# Mutating a nanobody against a DUF4890 domain-containing protein

The target is a DUF4890 domain-containing protein from Flavobacteriaceae: MKKTISLIAFLVVTITSFAQSKSNWNEGRFERSKVYAEMAAKEFNLTKAQQEELYEMKVQHYEDQYEATQKFNKGEITKEEKKESNKKFGRYFNKLTGKNYKELKPFYDKVNKELAKLK

The starting nanobody, numbered sequentially along its chain: QVQLQESGGGLVMTGGSLRLSCAVSGRTDSVHSVAWFRQAPGKEREFVSGMLVEYDLTYSADSVKDRFTISRDKTKNTVYLQMNSLKPEDTAVYYCAADLEGGGLLRSSGDPNDYWGQGTQVTVSS

Predicted starting complex, target first:
Amino acid sequence: MKKTISLIAFLVVTITSFAQSKSNWNEGRFERSKVYAEMAAKEFNLTKAQQEELYEMKVQHYEDQYEATQKFNKGEITKEEKKESNKKFGRYFNKLTGKNYKELKPFYDKVNKELAKLK
Amino acid sequence: QVQLQESGGGLVMTGGSLRLSCAVSGRTDSVHSVAWFRQAPGKEREFVSGMLVEYDLTYSADSVKDRFTISRDKTKNTVYLQMNSLKPEDTAVYYCAADLEGGGLLRSSGDPNDYWGQGTQVTVSS
């Protein structure tokens, strides 16, 4: 009896693991956004209120990227439309930090290395 | 000096839709964010959906994010809340609020420095 139940549980776990693999970056969006906001706050001397806002905007950015990627893969939006959330977040982050993309590139490199450690 | 006026509330059946409007006047170029809140009888006011207006960046409470959409019409200085698939638990007075300070979210209610509208009643019947 318990061995038969374990076989069914194995199939459910396998299906769940596959779904998690397909959406890992969106599943990890809270921890990733926390790291991003903390590192930006330290590098660019953001206030606590700015850091909290950045955290929430980054969580939303991950969610938008996930949804746009799904729609793009289904042929529902264009490649340019898929990039729209990145453009909106980019304008916000440039203004928040007072930096342009070239000035932010070292930060992007650093934060991406830290995010790669998370999974 | 910013003034906010809500409209578009009313009675609707479960599964129906409503669009709320928040007309923003006064020093509209100073507004950082606009957000919708709601308060049901006997409950605390809760955040629904908000927007950083210069960037068109939106954020919503998990309970409504796949049913409610915040948007704006720049030319009319109006922020909208499109509410779809309405449920009885969405019944509340809906308020819009504005924050002029950069780097602040309108997620928490009761900040004395925020500007608030008068509210509009939404009633969702079974």

Every structure and binding outcome here comes from computation rather than experiment.

1. In the nanobody's CDR2, Tyr55 lies against the target's Arg91, Tyr92 and Lys95, while Asp56 grazes its Lys88. Should Y55E with D56E be considered a gain-of-binding mutant? No, it is predicted to lose binding heavily. No reliable bound structure emerges. Glutamate seems a natural partner for arginine and lysine, but their long hydrocarbon stems can also support a ring, and losing that ring may be the cost.

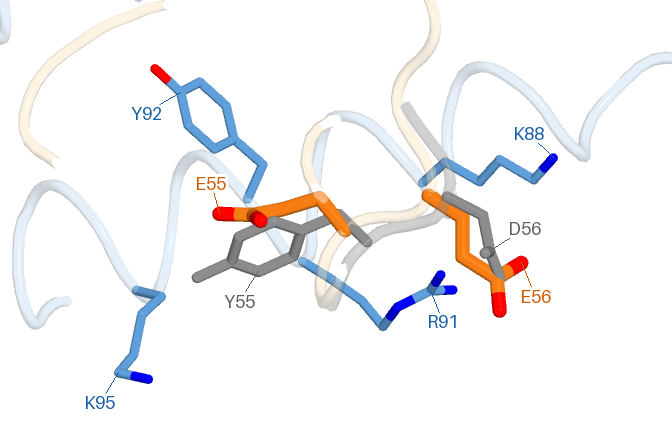
Y55E and D56E laid onto the earlier pose, with old side chains gray, new ones orange and the target's Lys88, Arg91, Tyr92 and Lys95 blue. The close-ups each come from a single predicted structure, whose polar contacts are dashed; the text follows the consensus of the predictions, so the two can differ.

2. Still from the starting design, Y55D replaces the same ring, and L57E replaces a CDR2 leucine nestled against the target's Met57, Lys88 and Tyr92. Is the pair expected to enhance or reduce affinity? It is expected to reduce it sharply. The complex cannot be modelled with confidence, perhaps because both mutations bring charge to a largely greasy contact.

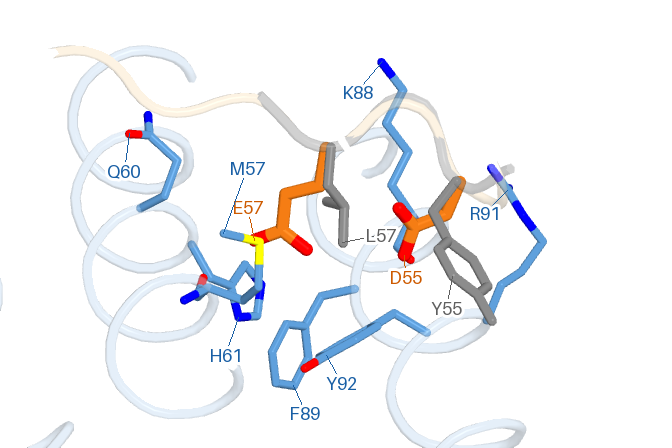
Y55D and L57E laid onto the earlier pose, near the target's Met57, Lys88, Arg91 and Tyr92.

3. The nanobody's Asp99, in CDR3, has no lasting contact with the target. Does D99A sacrifice predicted binding strength? No, strength improves, and this mutant becomes the running best. Ala99 makes no steady contact either, so although the nanobody settles differently, direct contacts do not explain the gain.

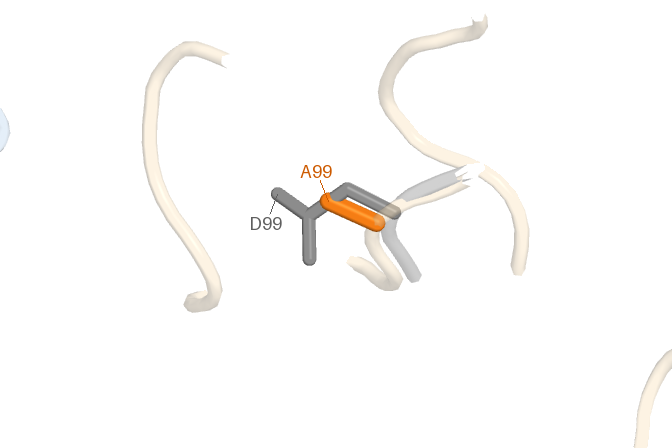
D99A, with no target residue close enough to be drawn.

4. The nanobody's Leu52, in CDR2, touches the target's Glu53, Met57 and Tyr92, sharing the last two with its own Leu57. What is your best estimate: does L52Y with L57K strengthen, weaken or preserve binding? It weakens it greatly, by this estimate. No dependable pose is found. Extra bulk at 52, charge at 57 or both could be responsible.

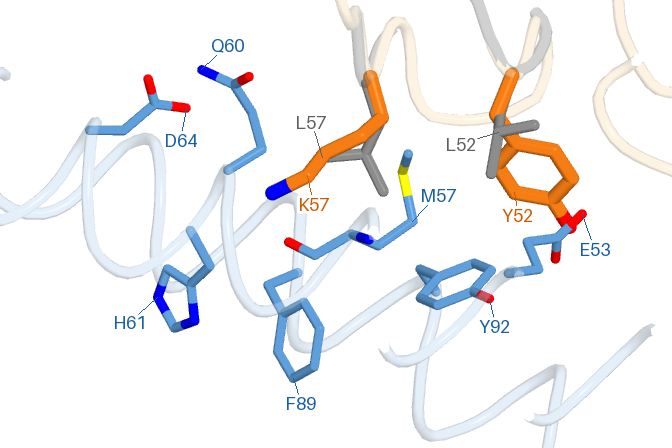
L52Y and L57K laid onto the earlier pose, near the target's Glu53, Met57, Phe89 and Tyr92.

5. In the running best, the nanobody's Tyr55 rests against the target's Arg91, Tyr92 and Lys95 and has a backbone hydrogen bond with Arg91. Is predicted binding worse or better with Y55D alone? Much worse. In an altered pose, Asp55 touches Tyr92 and forms a salt bridge with Lys95, but loses Arg91. The new charge pair apparently cannot replace the broad surface of a ring.

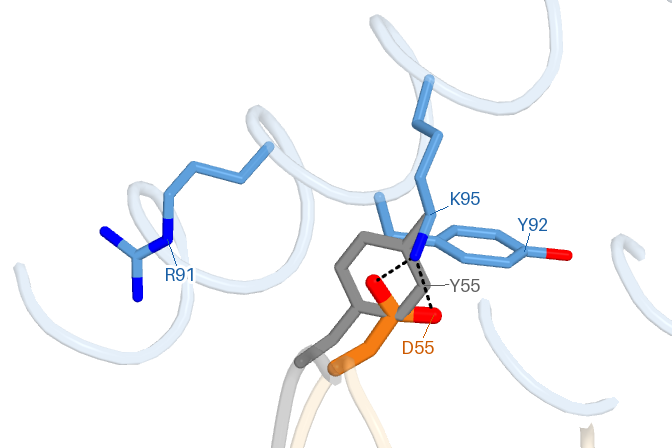
Y55D beside the target's Arg91, Tyr92 and Lys95.

6. The nanobody's Leu52 meets the target's Glu53, Met57 and Tyr92, and its Glu54, also in CDR2, forms a salt bridge with the target's Lys95. Should L52F with E54I count as a gain of binding? No, a large loss is predicted. The mutant has no convincing bound structure. Phenylalanine may crowd the site and isoleucine cannot form the salt bridge, but these effects cannot be separated here.

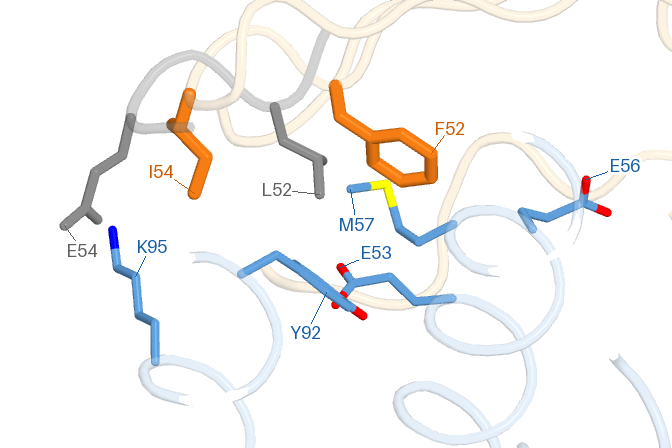
L52F and E54I near the target's Glu53, Met57, Tyr92 and Lys95.

7. Y55F removes the hydroxyl from the nanobody ring that meets the target's Arg91, Tyr92 and Lys95, and D56E lengthens the acid that brushes its Lys88. Is this mutant expected to enhance or reduce affinity? It is expected to enhance it, and both mutations join D99A in the running best. Phe55 keeps the same neighbours without the hydrogen bond, and the nanobody's Glu56 still only grazes Lys88. Its CDR1 residue His32 stops packing against the target's Glu53. The hydroxyl seems dispensable, though neither mutation can be credited alone.

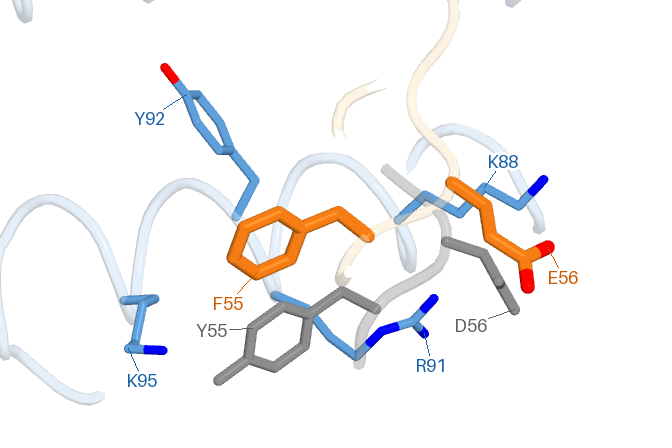
Y55F and D56E beside the target's Lys88, Arg91, Tyr92 and Lys95.

8. The nanobody's Asp114, in CDR3, makes no steady contact with the target. Does D114N sacrifice predicted binding strength? No, strength is roughly preserved, and the running best stands. Asn114 forms no lasting contact either, which may be why the charge matters little. The nanobody's Leu57 now reaches the target's Phe89, to no clear benefit.

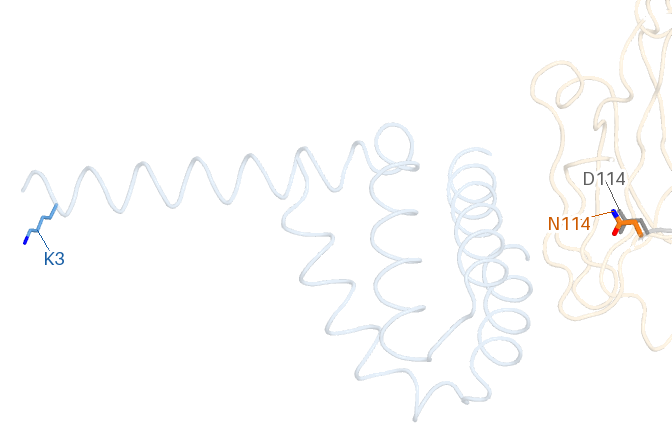
D114N with the target's Lys3.

9. The nanobody's Phe55 covers the target's Arg91, Tyr92 and Lys95. Would you estimate that F55L strengthens, weakens or preserves binding? It weakens it greatly, by this estimate. The nanobody repositions, and Leu55 keeps Arg91 and Tyr92 and gains a backbone hydrogen bond with the target's Lys88, but loses Lys95. New packing by the nanobody's Glu54 against Lys95 and its Arg107 against the target's Glu56 does not compensate. Being hydrophobic is apparently not enough at 55.

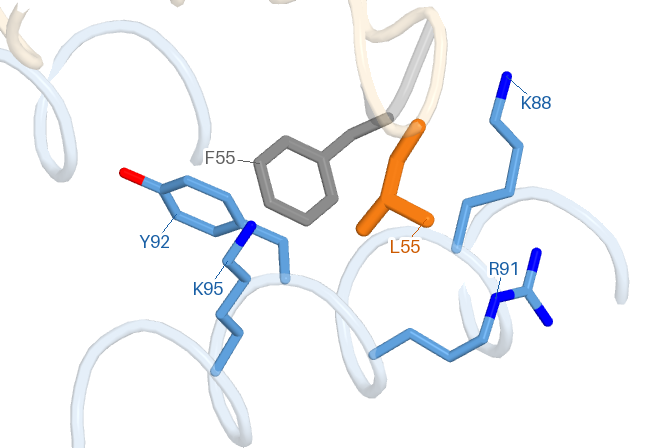
F55L beside the target's Lys88, Arg91, Tyr92 and Lys95.

10. The nanobody's Leu52 and Leu57 both contact the target's Met57 and Tyr92, with Leu52 also reaching Glu53 and Leu57 reaching Lys88. Is predicted binding worse or better with L52I and L57I? Worse, so both leucines stay. The pose moves, and Ile57 keeps its partners while Ile52 loses Glu53. The target's Lys95 gains packing from the nanobody's Glu54 and a salt bridge from its Glu101. Isoleucine branches closer to the backbone than leucine, which may spoil the fit at either position.

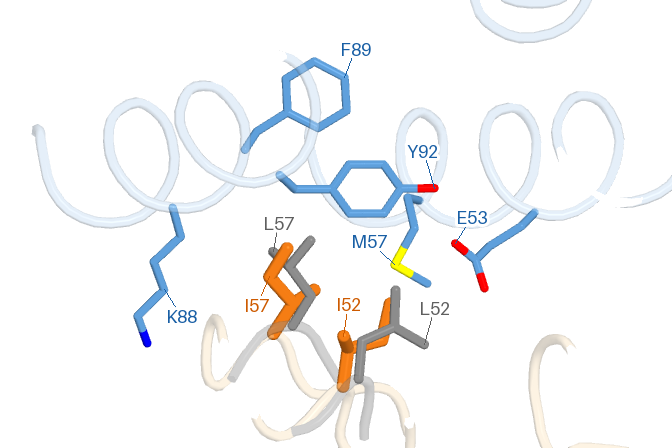
L52I and L57I among the target's Glu53, Met57, Lys88, Phe89 and Tyr92.

11. The nanobody's Leu57 sits against the target's Met57, Lys88 and Tyr92, whereas its CDR3 residue Gly103 has no stable contact. Should L57K with G103Y be considered a gain-of-binding mutant? No, it is predicted to lose much of its binding. No trustworthy pose results. Lysine would bring a positive charge to a greasy patch beside Lys88, though replacing a flexible glycine could also disturb CDR3.

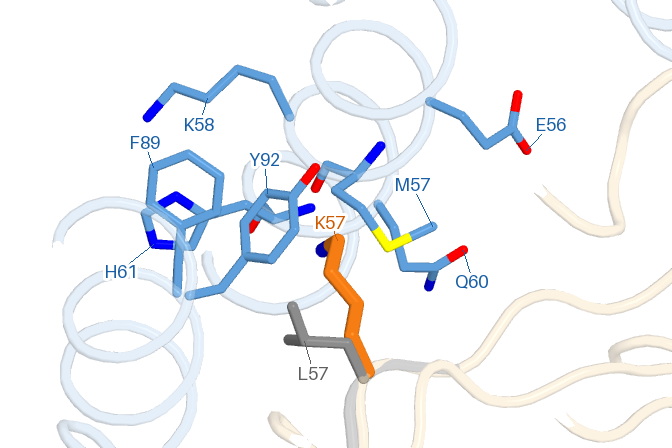
L57K laid onto the earlier pose, near the target's Met57, Gln60, Phe89 and Tyr92.

12. The nanobody's Pro112, in CDR3, does not steadily touch the target. Is P112A expected to enhance or reduce affinity? Neither, so the running best is unchanged. Ala112 has no steady contact either. In an adjusted pose, the nanobody's His32, Glu54 and Leu57 gain packing against the target's Glu53, Lys95 and Phe89, respectively. Added contacts need not improve a prediction.

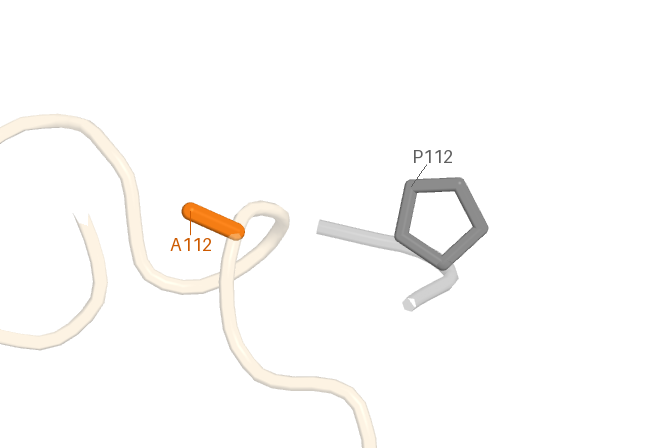
P112A with the old binder laid onto the new pose and no target residue close enough to be drawn.

13. Consider again the nanobody's Phe55, spread across the target's Arg91, Tyr92 and Lys95. Does F55V sacrifice predicted binding strength? Yes, a great deal of it. The nanobody moves and Val55 reaches only Tyr92, although the nanobody's Glu54 now leans on Lys95. Like aspartate and leucine, valine seems unable to span the patch as a ring does.

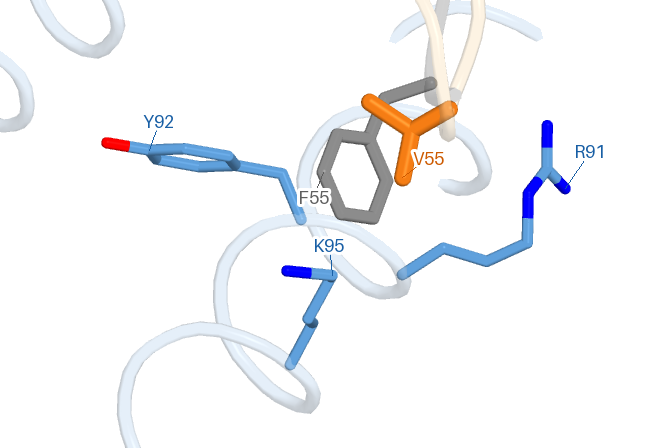
F55V beside the target's Arg91, Tyr92 and Lys95.

14. L52Y, this time alone, replaces the nanobody leucine that meets the target's Glu53, Met57 and Tyr92. By your estimate, does it strengthen, weaken or preserve binding? It weakens it severely, by this estimate. No credible complex is predicted. The site probably lacks room for a ring, which would also fit the earlier mutants carrying tyrosine or phenylalanine here.

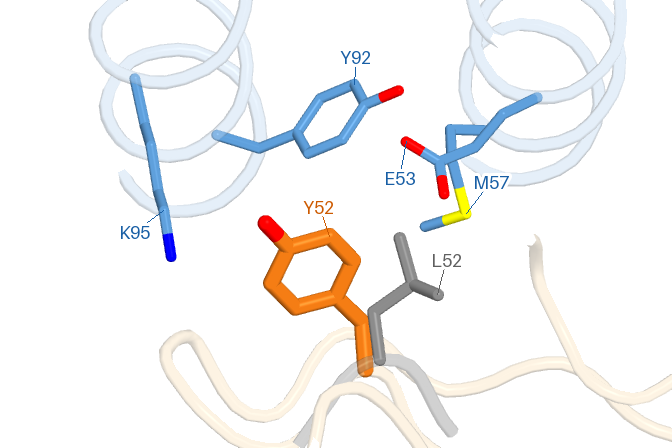
L52Y near the target's Glu53, Met57, Tyr92 and Lys95.

15. The nanobody's Tyr59, in CDR2, rests on the target's Met57, while its Asp111, in CDR3, has no lasting contact. Is predicted binding worse or better with Y59L and D111S? Better, and the running best takes both. Leu59 keeps Met57, and Ser111 makes no steady contact. As the nanobody resettles, its His32 packs against the target's Glu53 and its Leu57 against Phe89, while its Leu105 leaves the target's Glu56. Leucine may fit the methionine more comfortably, but either mutation could be behind the gain.

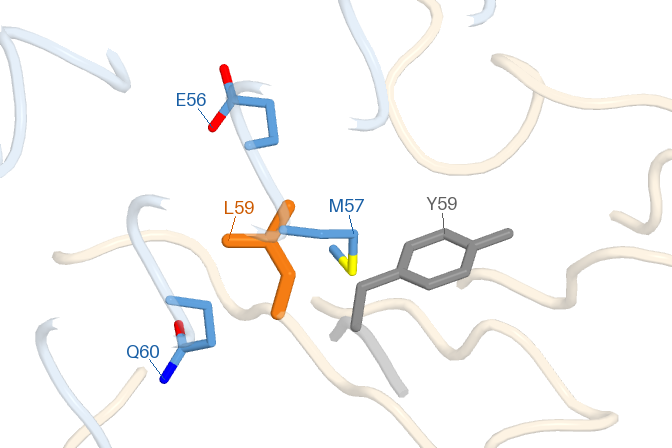
Y59L beside the target's Glu56, Met57 and Gln60.

16. In the running best, the nanobody's Thr58 in CDR2 skims the target's Gln60, and its Arg107 in CDR3 has no steady partner. Should T58F with R107I count as a gain of binding? No, it is predicted to lose binding and is set aside. Phe58 still only skims Gln60, while Ile107 meets the target's Glu56. The nanobody's own Glu56 gains a salt bridge with the target's Lys88, but its Asp62 comes close to the target's Glu63. That repulsion may contribute, as may losing a positive charge near an acidic surface.

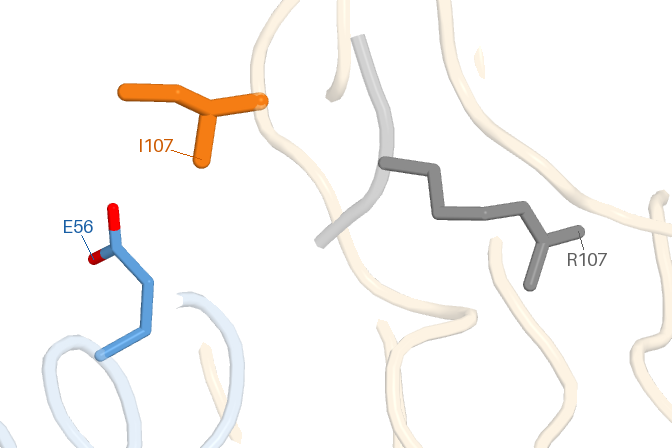
R107I beside the target's Glu56, with the old binder laid onto the new pose.

17. L52G removes the nanobody side chain touching the target's Glu53, Met57 and Tyr92, and F55Y restores the hydroxyl to the ring against Arg91, Tyr92 and Lys95. Is the pair expected to enhance or reduce affinity? It is expected to reduce it drastically. The bound arrangement cannot be placed reliably. Tyr55 was tolerated earlier, so the gap left by glycine is the likelier cause.

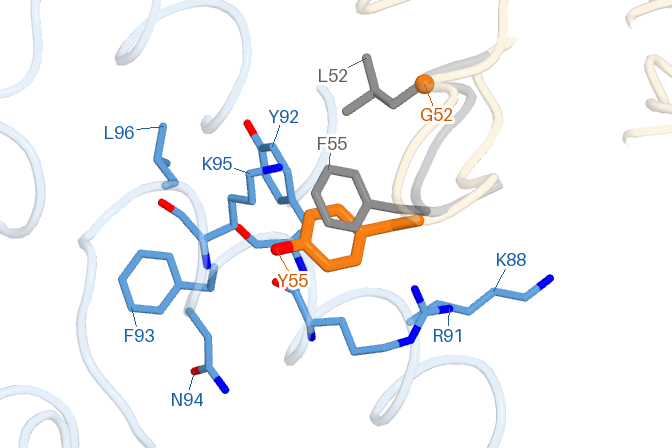
L52G and F55Y laid onto the earlier pose, near the target's Lys88, Arg91, Tyr92 and Lys95.

18. The nanobody's Leu105, in CDR3, no longer has a steady target contact in the running best. Does L105S sacrifice predicted binding strength? No, strength improves, and the mutation is kept. Ser105 hydrogen-bonds to the target's Glu56. The nanobody's Leu106 gains a backbone hydrogen bond with that same glutamate, and its Gly104 bonds backbone to backbone with the target's Ala49. A small polar side chain probably lets the loop lie closer to this acidic stretch.

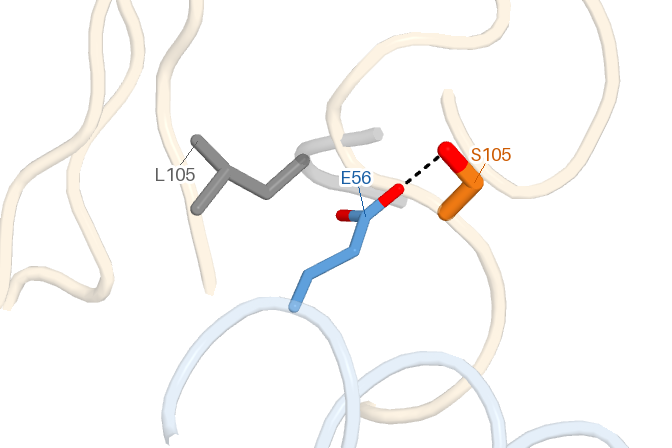
L105S beside the target's Glu56, with the old binder laid onto the new pose.

The best design overall carries Y55F, D56E, Y59L, D99A, L105S and D111S. It has a confidently modelled interface and is predicted to bind far better than the starting nanobody.

Its sequence is: QVQLQESGGGLVMTGGSLRLSCAVSGRTDSVHSVAWFRQAPGKEREFVSGMLVEFELTLSADSVKDRFTISRDKTKNTVYLQMNSLKPEDTAVYYCAAALEGGGSLRSSGSPNDYWGQGTQVTVSS

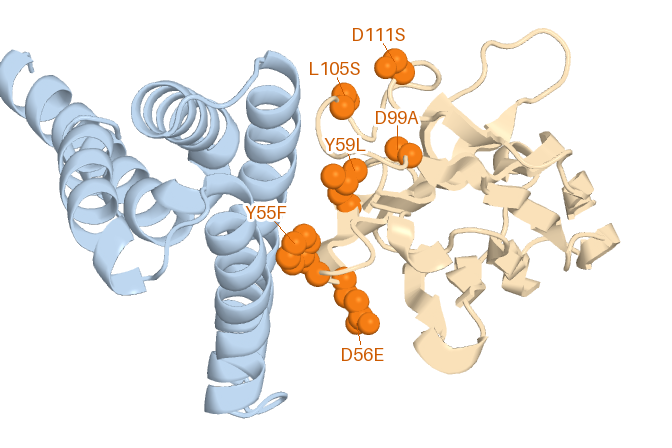
The final complex, with the target pale blue, the nanobody pale orange and side chains that differ from the start shown as orange spheres.

On this helical target, the predictions favor a close-fitting hydrophobic CDR2. Nanobody position 55 wants an aromatic ring across the target's Arg91, Tyr92 and Lys95. Leucines at 52 and 57 cover the target's Met57 and Tyr92, and another at 59 meets Met57 and Gln60.

Around this core, the predictions favor polar partners. The nanobody's Ser105 and nearby CDR3 residues hydrogen-bond to the target's Ala49, Glu53 and Glu56, and its His32 also bonds to Glu53. Salt bridges join the nanobody's Glu54 to the target's Lys95 and its framework Lys65 to the target's Glu63.

The predictions argue against acids or aliphatic side chains at nanobody position 55, even though the target is basic there, and against a ring at 52. Glycine at 52 and charge at 57 also look unfavorable, though each appears only alongside another mutation.